The binder covered a patch of a SAUR family protein from Pentapetalae where strands, loops and part of a helix presented aromatic and aliphatic side chains alongside acidic ones. The binder was a 121-residue nanobody, numbered here sequentially along its chain.

Target sequence: MAKKQGNHAKVAPKGHFVVYVGDELKRFRVPLSYLKNPAFKQLLERSAEEFGFSNHTCIVLPCDEATFHILVSDIAANEST

Starting binder: QVQLQESGGGLVQAGGSLRLSCAASRSLSNVIISNWYRQPPGMQRELVATIYSDGSTTYADSVKGRFTISRDRARNTVYLQMNSLKPEDTGVYYCNALENLGGFGNSELYWGQGTQVTVSS

The two are predicted to dock like this:
């Protein structure tokens, strides 16, 4: 059976980007539209300050998984107009 | 596909020391975070120590002053020096590493398979 080189051999999934959340660095795909949301932007700014990268780096969010799910739910509710 | 392999576990008397190693199967060029976790018998896995790309470290309260995480980039290995071991440090120890693959949001998390540490009283 041939070994598959998943997403890491090619560009990121279209319209989404990957973030890592919580103590075990759970992987989530989020829509690029979230970059427009003020609360999400603040979270990304804190991430860049804490981990020293902002342009082309791995995105580790400084929040736990429960907080992340609440944020995502709020964004989805507000942007479904 | 990157493999992480833990080693250095075993049986040790309380008060003793062990050094765990977490070796990557290839050079990892841009590791953002490396962690050690442990899973005590019958319990959930818990974060023990973290080393960030800039070399800063954090520790669980239960291990502060006794455990030290470190990194040797030339050997593609992250270590956990465990001193003054207690029976409650018994468990399976796991490592992971988060590699930046380039580009916004493009990364991969690798996990090891674990090494047993048993601290006898």

Initially, the binder's CDR1 and CDR2 loops met target F51, CDR3 lay over target Y20, L25 and C58, and the framework engaged target D23 and E24. All structures and binding effects, however plausible, were computed rather than measured. Each step changed the parent, meaning the best binder so far.

## Step 1: positions 98 and 108

L to Q at position 98 accompanied E to D at position 108, both in CDR3. L98 had rested against target Y20, L25 and C58, while E108 grazed target H8 and Y20. Carrying both changes, the binder was predicted to attach far less firmly, and they were dropped. No reliable pose emerged, possibly because polar glutamine suited the hydrophobic patch poorly, although either change could have been responsible.

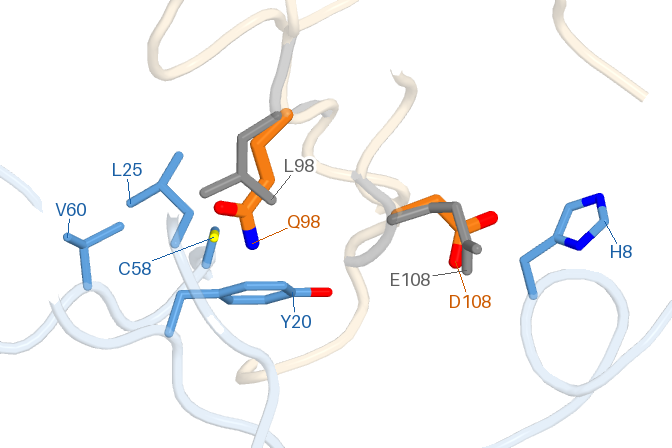
L to Q at position 98 and E to D at position 108, overlaid on the parent's pose, with old side chains gray, new ones orange, and target Y20, L25 and C58 blue. Here and below, any dashes link polar atoms that lie close in one sampled model; only those that persist from model to model count as bonds in the text.

## Step 2: position 108

E to K at position 108 reversed a charge lying at the edge of target H8 and Y20. This binder was expected to stick far worse than the parent and was discarded. It could not be placed confidently. The glutamate's faint contacts did not explain so large an effect.

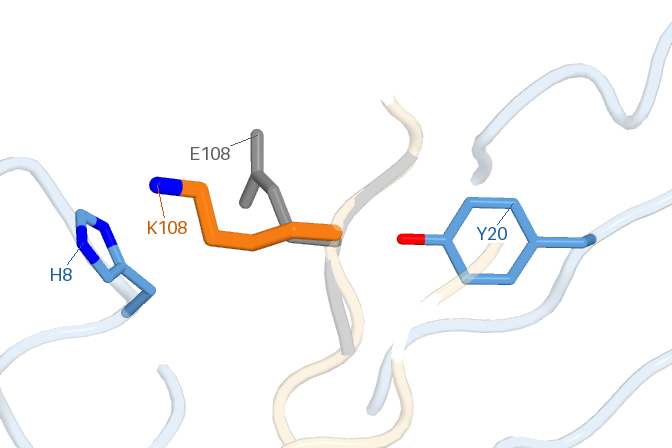
E to K at position 108, overlaid on the parent's pose near target H8 and Y20.

## Step 3: position 52

Y to K at position 52 replaced a CDR2 ring that leaned on target F51. The variant was predicted to associate far more readily and became the parent. K52 lay against target E50 and F51 and formed a salt bridge with E50, suggesting that lysine's hydrocarbon stem and charged tip suited both neighbours. Binder I32 also reached target F51, while binder I33 lost target L25 and V60, and binder L98 lost target L25.

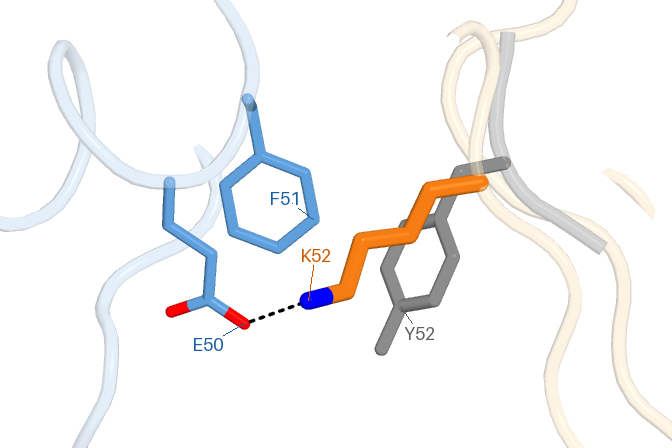
Y to K at position 52, with target E50 and F51.

## Step 4: positions 104 and 106

F to I at position 104 came with N to D at position 106 in CDR3. F104 had contacted target H56, T57 and I59; N106 had no steady partner. The modelled interaction roughly matched that of the parent, which was retained. Both new residues only brushed target T57, suggesting that the aromatic packing was dispensable.

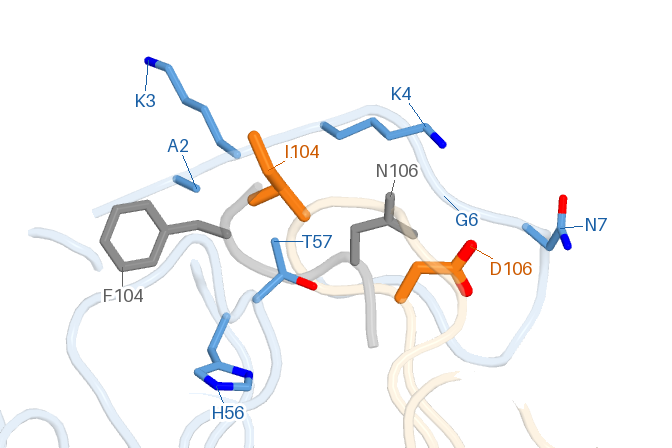
F to I at position 104 and N to D at position 106, with target residues including H56 and T57.

## Step 5: position 96

N to V at position 96 altered a CDR3 residue that skimmed target E24 and L25. The predicted outcome against the parent was a loss, and the change was dropped. V96 made no steady contact and binder W111 lost its packing with target E24, perhaps because the branched side chain disturbed the nearby framework.

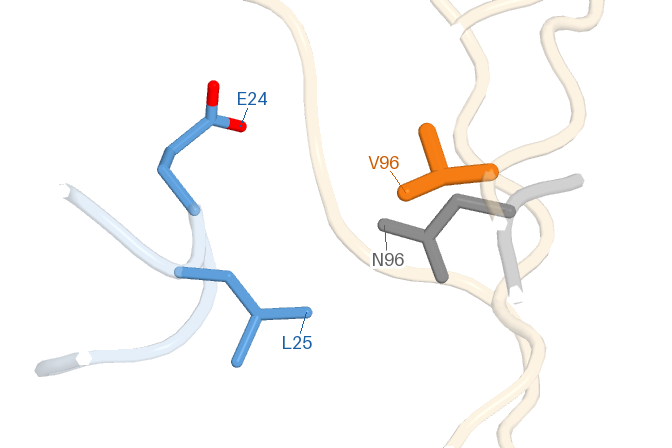
N to V at position 96, with target E24 and L25.

## Step 6: positions 105 and 107

G to Y at position 105 joined S to R at position 107 in CDR3. G105 had grazed target V18, R27 and T57. S107 had packed against target Y20 and C58, with hydrogen bonds to Y20 and, through its backbone, target R27. The binder was predicted to attach far less firmly and was set aside. It had no dependable pose, possibly because two bulky side chains crowded the loop.

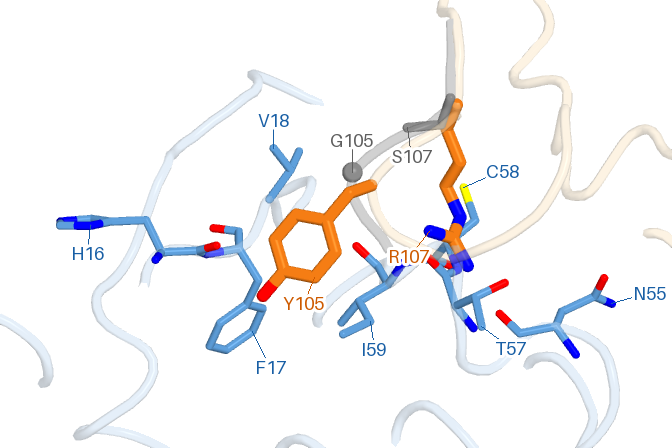
G to Y at position 105 and S to R at position 107, overlaid on the parent's pose near target F17, V18, T57 and C58.

## Step 7: positions 104 and 107

F to E at position 104 and S to A at position 107 removed the ring against target H56, T57 and I59 and the hydroxyl bonded to target Y20. This binder was expected to stick about as well as the parent, which stayed. E104 grazed target K10 and V11, while A107 still met target Y20 and C58 without hydrogen bonds. A compact residue at 107 apparently sufficed in this pairing.

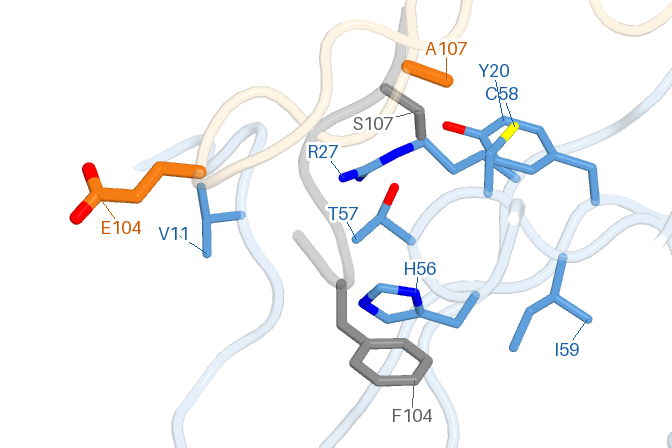
F to E at position 104 and S to A at position 107, with target V11, Y20, T57 and C58.

## Step 8: position 52

K to P at position 52 removed the lysine spanning target E50 and F51. The variant was predicted to associate far less readily, so lysine remained. P52 had no stable contact, and binder I32 lost target F51. The missing salt bridge and packing probably both contributed.

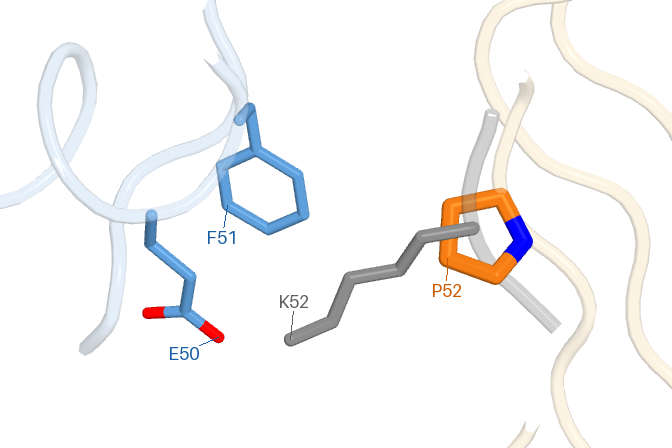
K to P at position 52, with target E50 and F51.

## Step 9: positions 98 and 109

L to F at position 98 accompanied L to R at position 109. In CDR3, L98 had touched target Y20 and C58, and L109 target L25. The computed interaction was far weaker than the parent's, and neither change was kept. No trustworthy pose resulted; extra bulk or a charge on this hydrophobic surface may have been responsible.

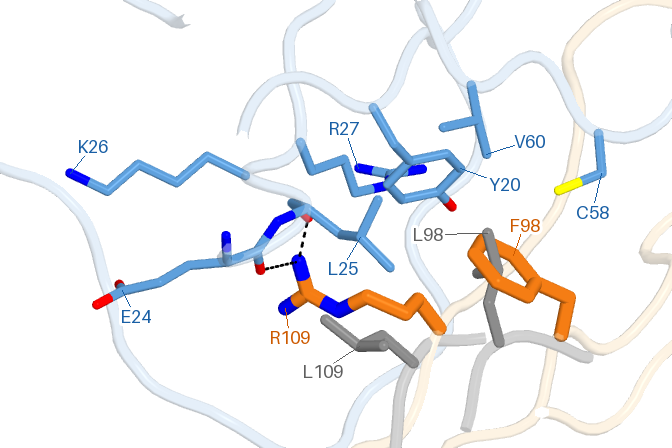
L to F at position 98 and L to R at position 109, with target Y20, L25 and C58.

## Step 10: position 34

S to T at position 34 enlarged a CDR1 residue with no steady target contact. The predicted outcome was a wash, leaving the parent in place. T34 also found no partner, which probably explained the indifference.

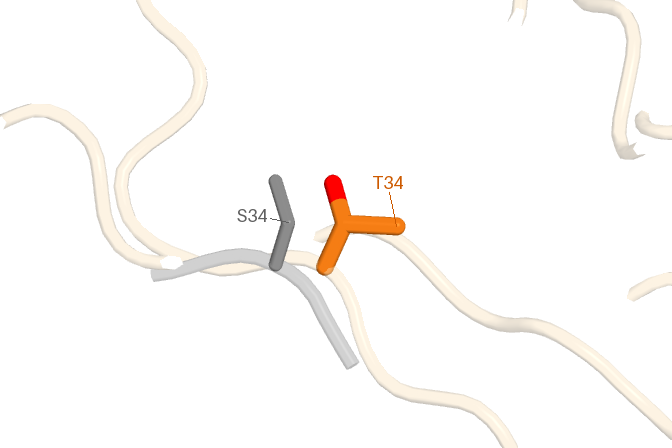
S to T at position 34, with no target residue close enough to draw.

## Step 11: positions 104 and 107

F to P at position 104 came with S to E at position 107. F104 had met target H56, T57 and I59, and S107 target Y20, R27 and C58. The binder was predicted to attach less firmly and was dropped. P104 contacted only target T57, while E107 kept serine's contacts except the backbone bond to target R27. Loop stiffening or the larger, charged side chain may have interfered.

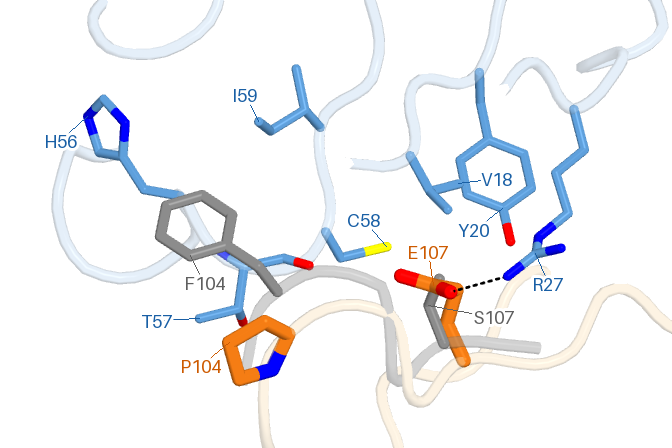
F to P at position 104 and S to E at position 107, with target Y20, R27, T57 and C58.

## Step 12: positions 104 and 107

F to P at position 104 was next paired with S to P at position 107, replacing the same contacts around target T57 and Y20. This binder was expected to stick far worse than the parent and was discarded. P104 had no steady contact, and P107 met target Y20 and C58 without hydrogen bonds. Since alanine had also lacked those bonds, backbone restriction seemed the likelier cause.

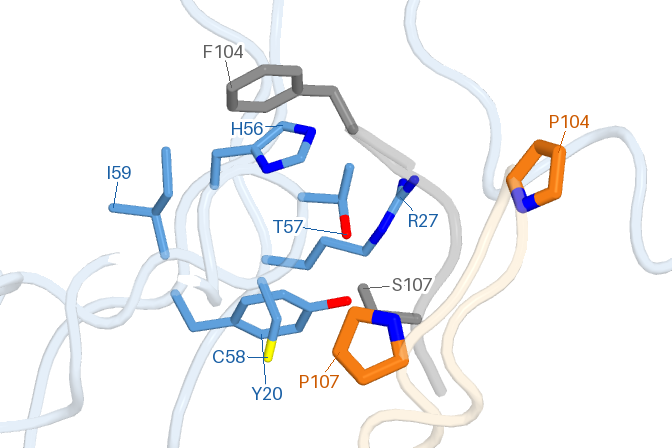
F to P at position 104 and S to P at position 107, with target Y20, R27, T57 and C58.

## Step 13: positions 33 and 98

I to V at position 33, in CDR1, accompanied L to H at position 98. I33 had rested on target F51, and L98 on target Y20 and C58. The variant was predicted to associate far less readily and was not kept. Its placement was uncertain; shortened packing at 33 or a polar ring at 98 could have contributed.

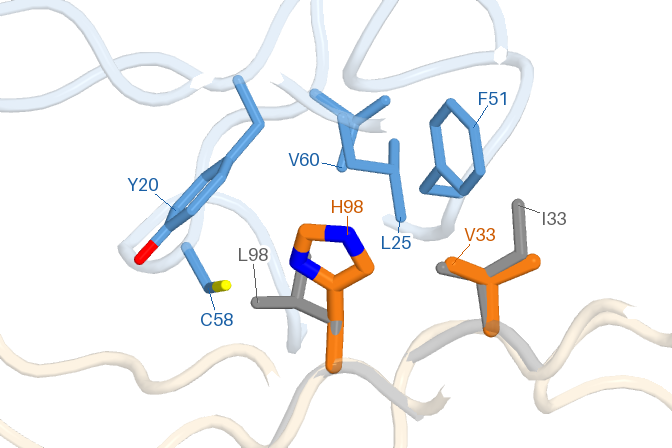
I to V at position 33 and L to H at position 98, overlaid on the parent's pose near target Y20, F51 and C58.

## Step 14: position 53

S to Y at position 53 enlarged a CDR2 residue that brushed target F51 and N55. The modelled interaction was about equal to that of the parent, which was retained. Y53 packed against target F51 and G52 and hydrogen-bonded to the latter's backbone. These added contacts did not explain the neutral result.

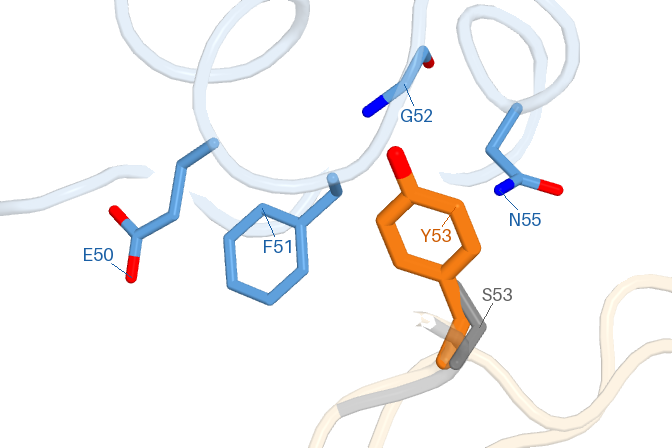
S to Y at position 53, with target F51, G52 and N55.

## Step 15: positions 35 and 100

N to Y at position 35, in CDR1, joined N to S at position 100, in CDR3. N35 had grazed target L25; N100 had hydrogen-bonded to target T57 and touched target C58. The predicted outcome was a large loss, and both changes were dropped. No reliable pose was found, leaving crowding at 35 and a lost hydrogen bond at 100 as possible causes.

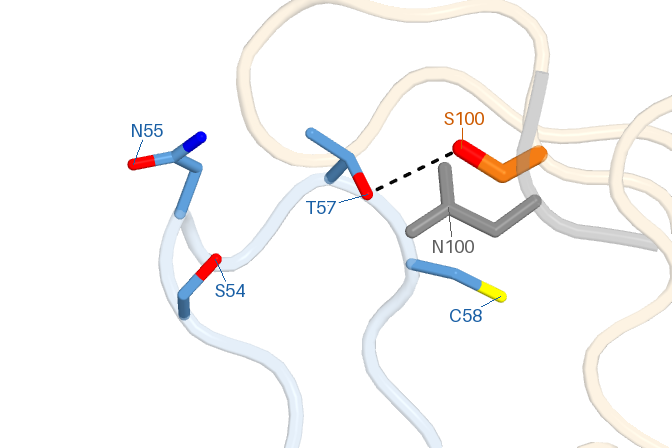
N to S at position 100, with target S54, N55, T57 and C58.

## Step 16: position 52

K to T at position 52 shortened the side chain that engaged target E50 and F51. The binder was predicted to attach far less firmly, so lysine stayed. T52 still touched target F51 but missed E50, and binder I32 lost target F51. Tyrosine, proline and threonine all lacked the salt bridge, pointing to it as lysine's likely advantage.

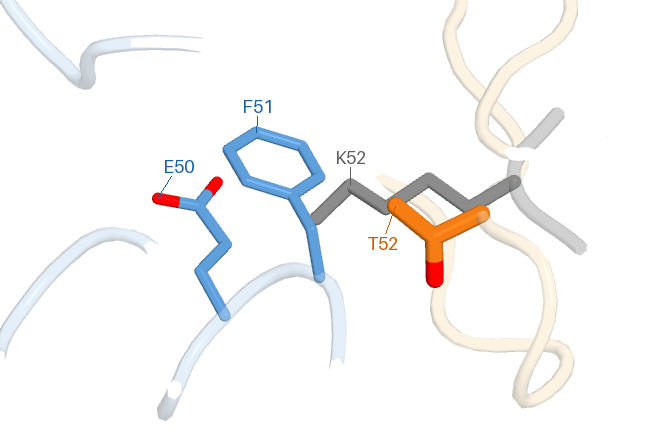
K to T at position 52, with target E50 and F51.

## Step 17: positions 104 and 105

F to I at position 104 accompanied G to N at position 105. F104 had covered target H56, T57 and I59, while G105 skimmed target V18, R27 and T57. This binder was expected to stick better than the parent and replaced it. I104 only grazed target T57. N105 packed against target A12 and F17, hydrogen-bonded to the backbone of target H16 and V18, and formed a backbone-to-backbone bond with target T57. Its small amide plausibly suited those exposed backbone groups, although neither change was tested alone.

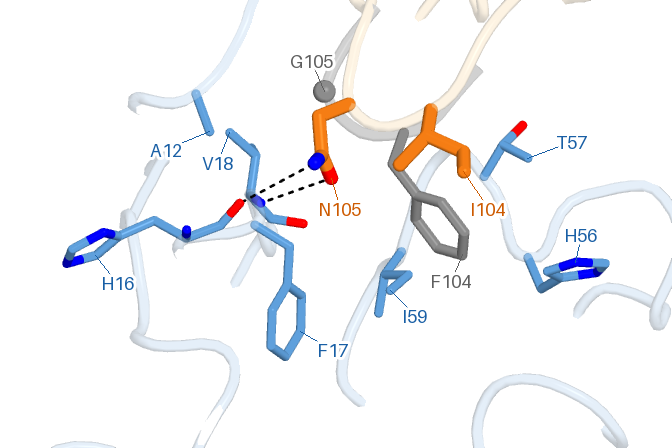
F to I at position 104 and G to N at position 105, with target A12, H16, F17, V18 and T57.

## Step 18: positions 32 and 98

I to L at position 32, in CDR1, came with L to V at position 98. I32 had contacted target F51, N55 and C58, and L98 target Y20 and C58. The variant was predicted to associate far less readily and was rejected. It lacked a credible pose despite conserved hydrophobicity, suggesting that shape mattered at one or both positions.

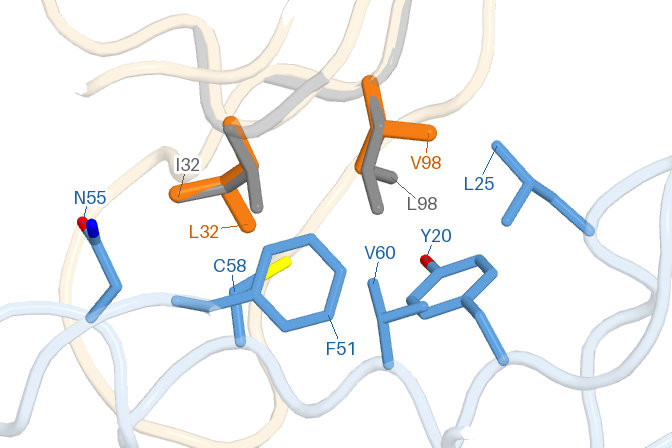
I to L at position 32 and L to V at position 98, overlaid on the parent's pose near target Y20, F51, N55 and C58.

## The resulting design

The best design carried Y to K at position 52, F to I at position 104 and G to N at position 105. It was predicted to bind far better than the starting binder, with moderate confidence in the modelled interface.

Final binder: QVQLQESGGGLVQAGGSLRLSCAASRSLSNVIISNWYRQPPGMQRELVATIKSDGSTTYADSVKGRFTISRDRARNTVYLQMNSLKPEDTGVYYCNALENLGGINNSELYWGQGTQVTVSS

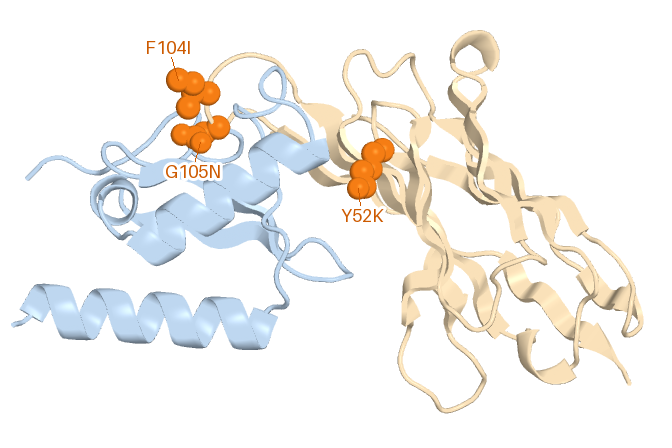
The whole final complex, with the target pale blue, the binder pale orange and side chains differing from the start as orange spheres.

The predictions favored a long, positive side chain at binder position 52, spanning target E50 and F51, and a small amide at 105, alongside I104, reaching the target's backbone. They favored keeping the binder's aliphatic I32, L98 and L109 over target F51, C58, Y20 and L25, its N100 beside target T57, and a small residue at 107. Every replacement of L98 fared badly, though always with a second change. Binder framework residues Y37, R45, L47 and W111 held target D23 and E24 but were never varied.

Binder positions 34, 53 and 104 tolerated some substitution. The predictions disfavored lysine at 108, valine at 96, and combinations that put prolines into CDR3 or bulky side chains against the surface around target Y20 and C58.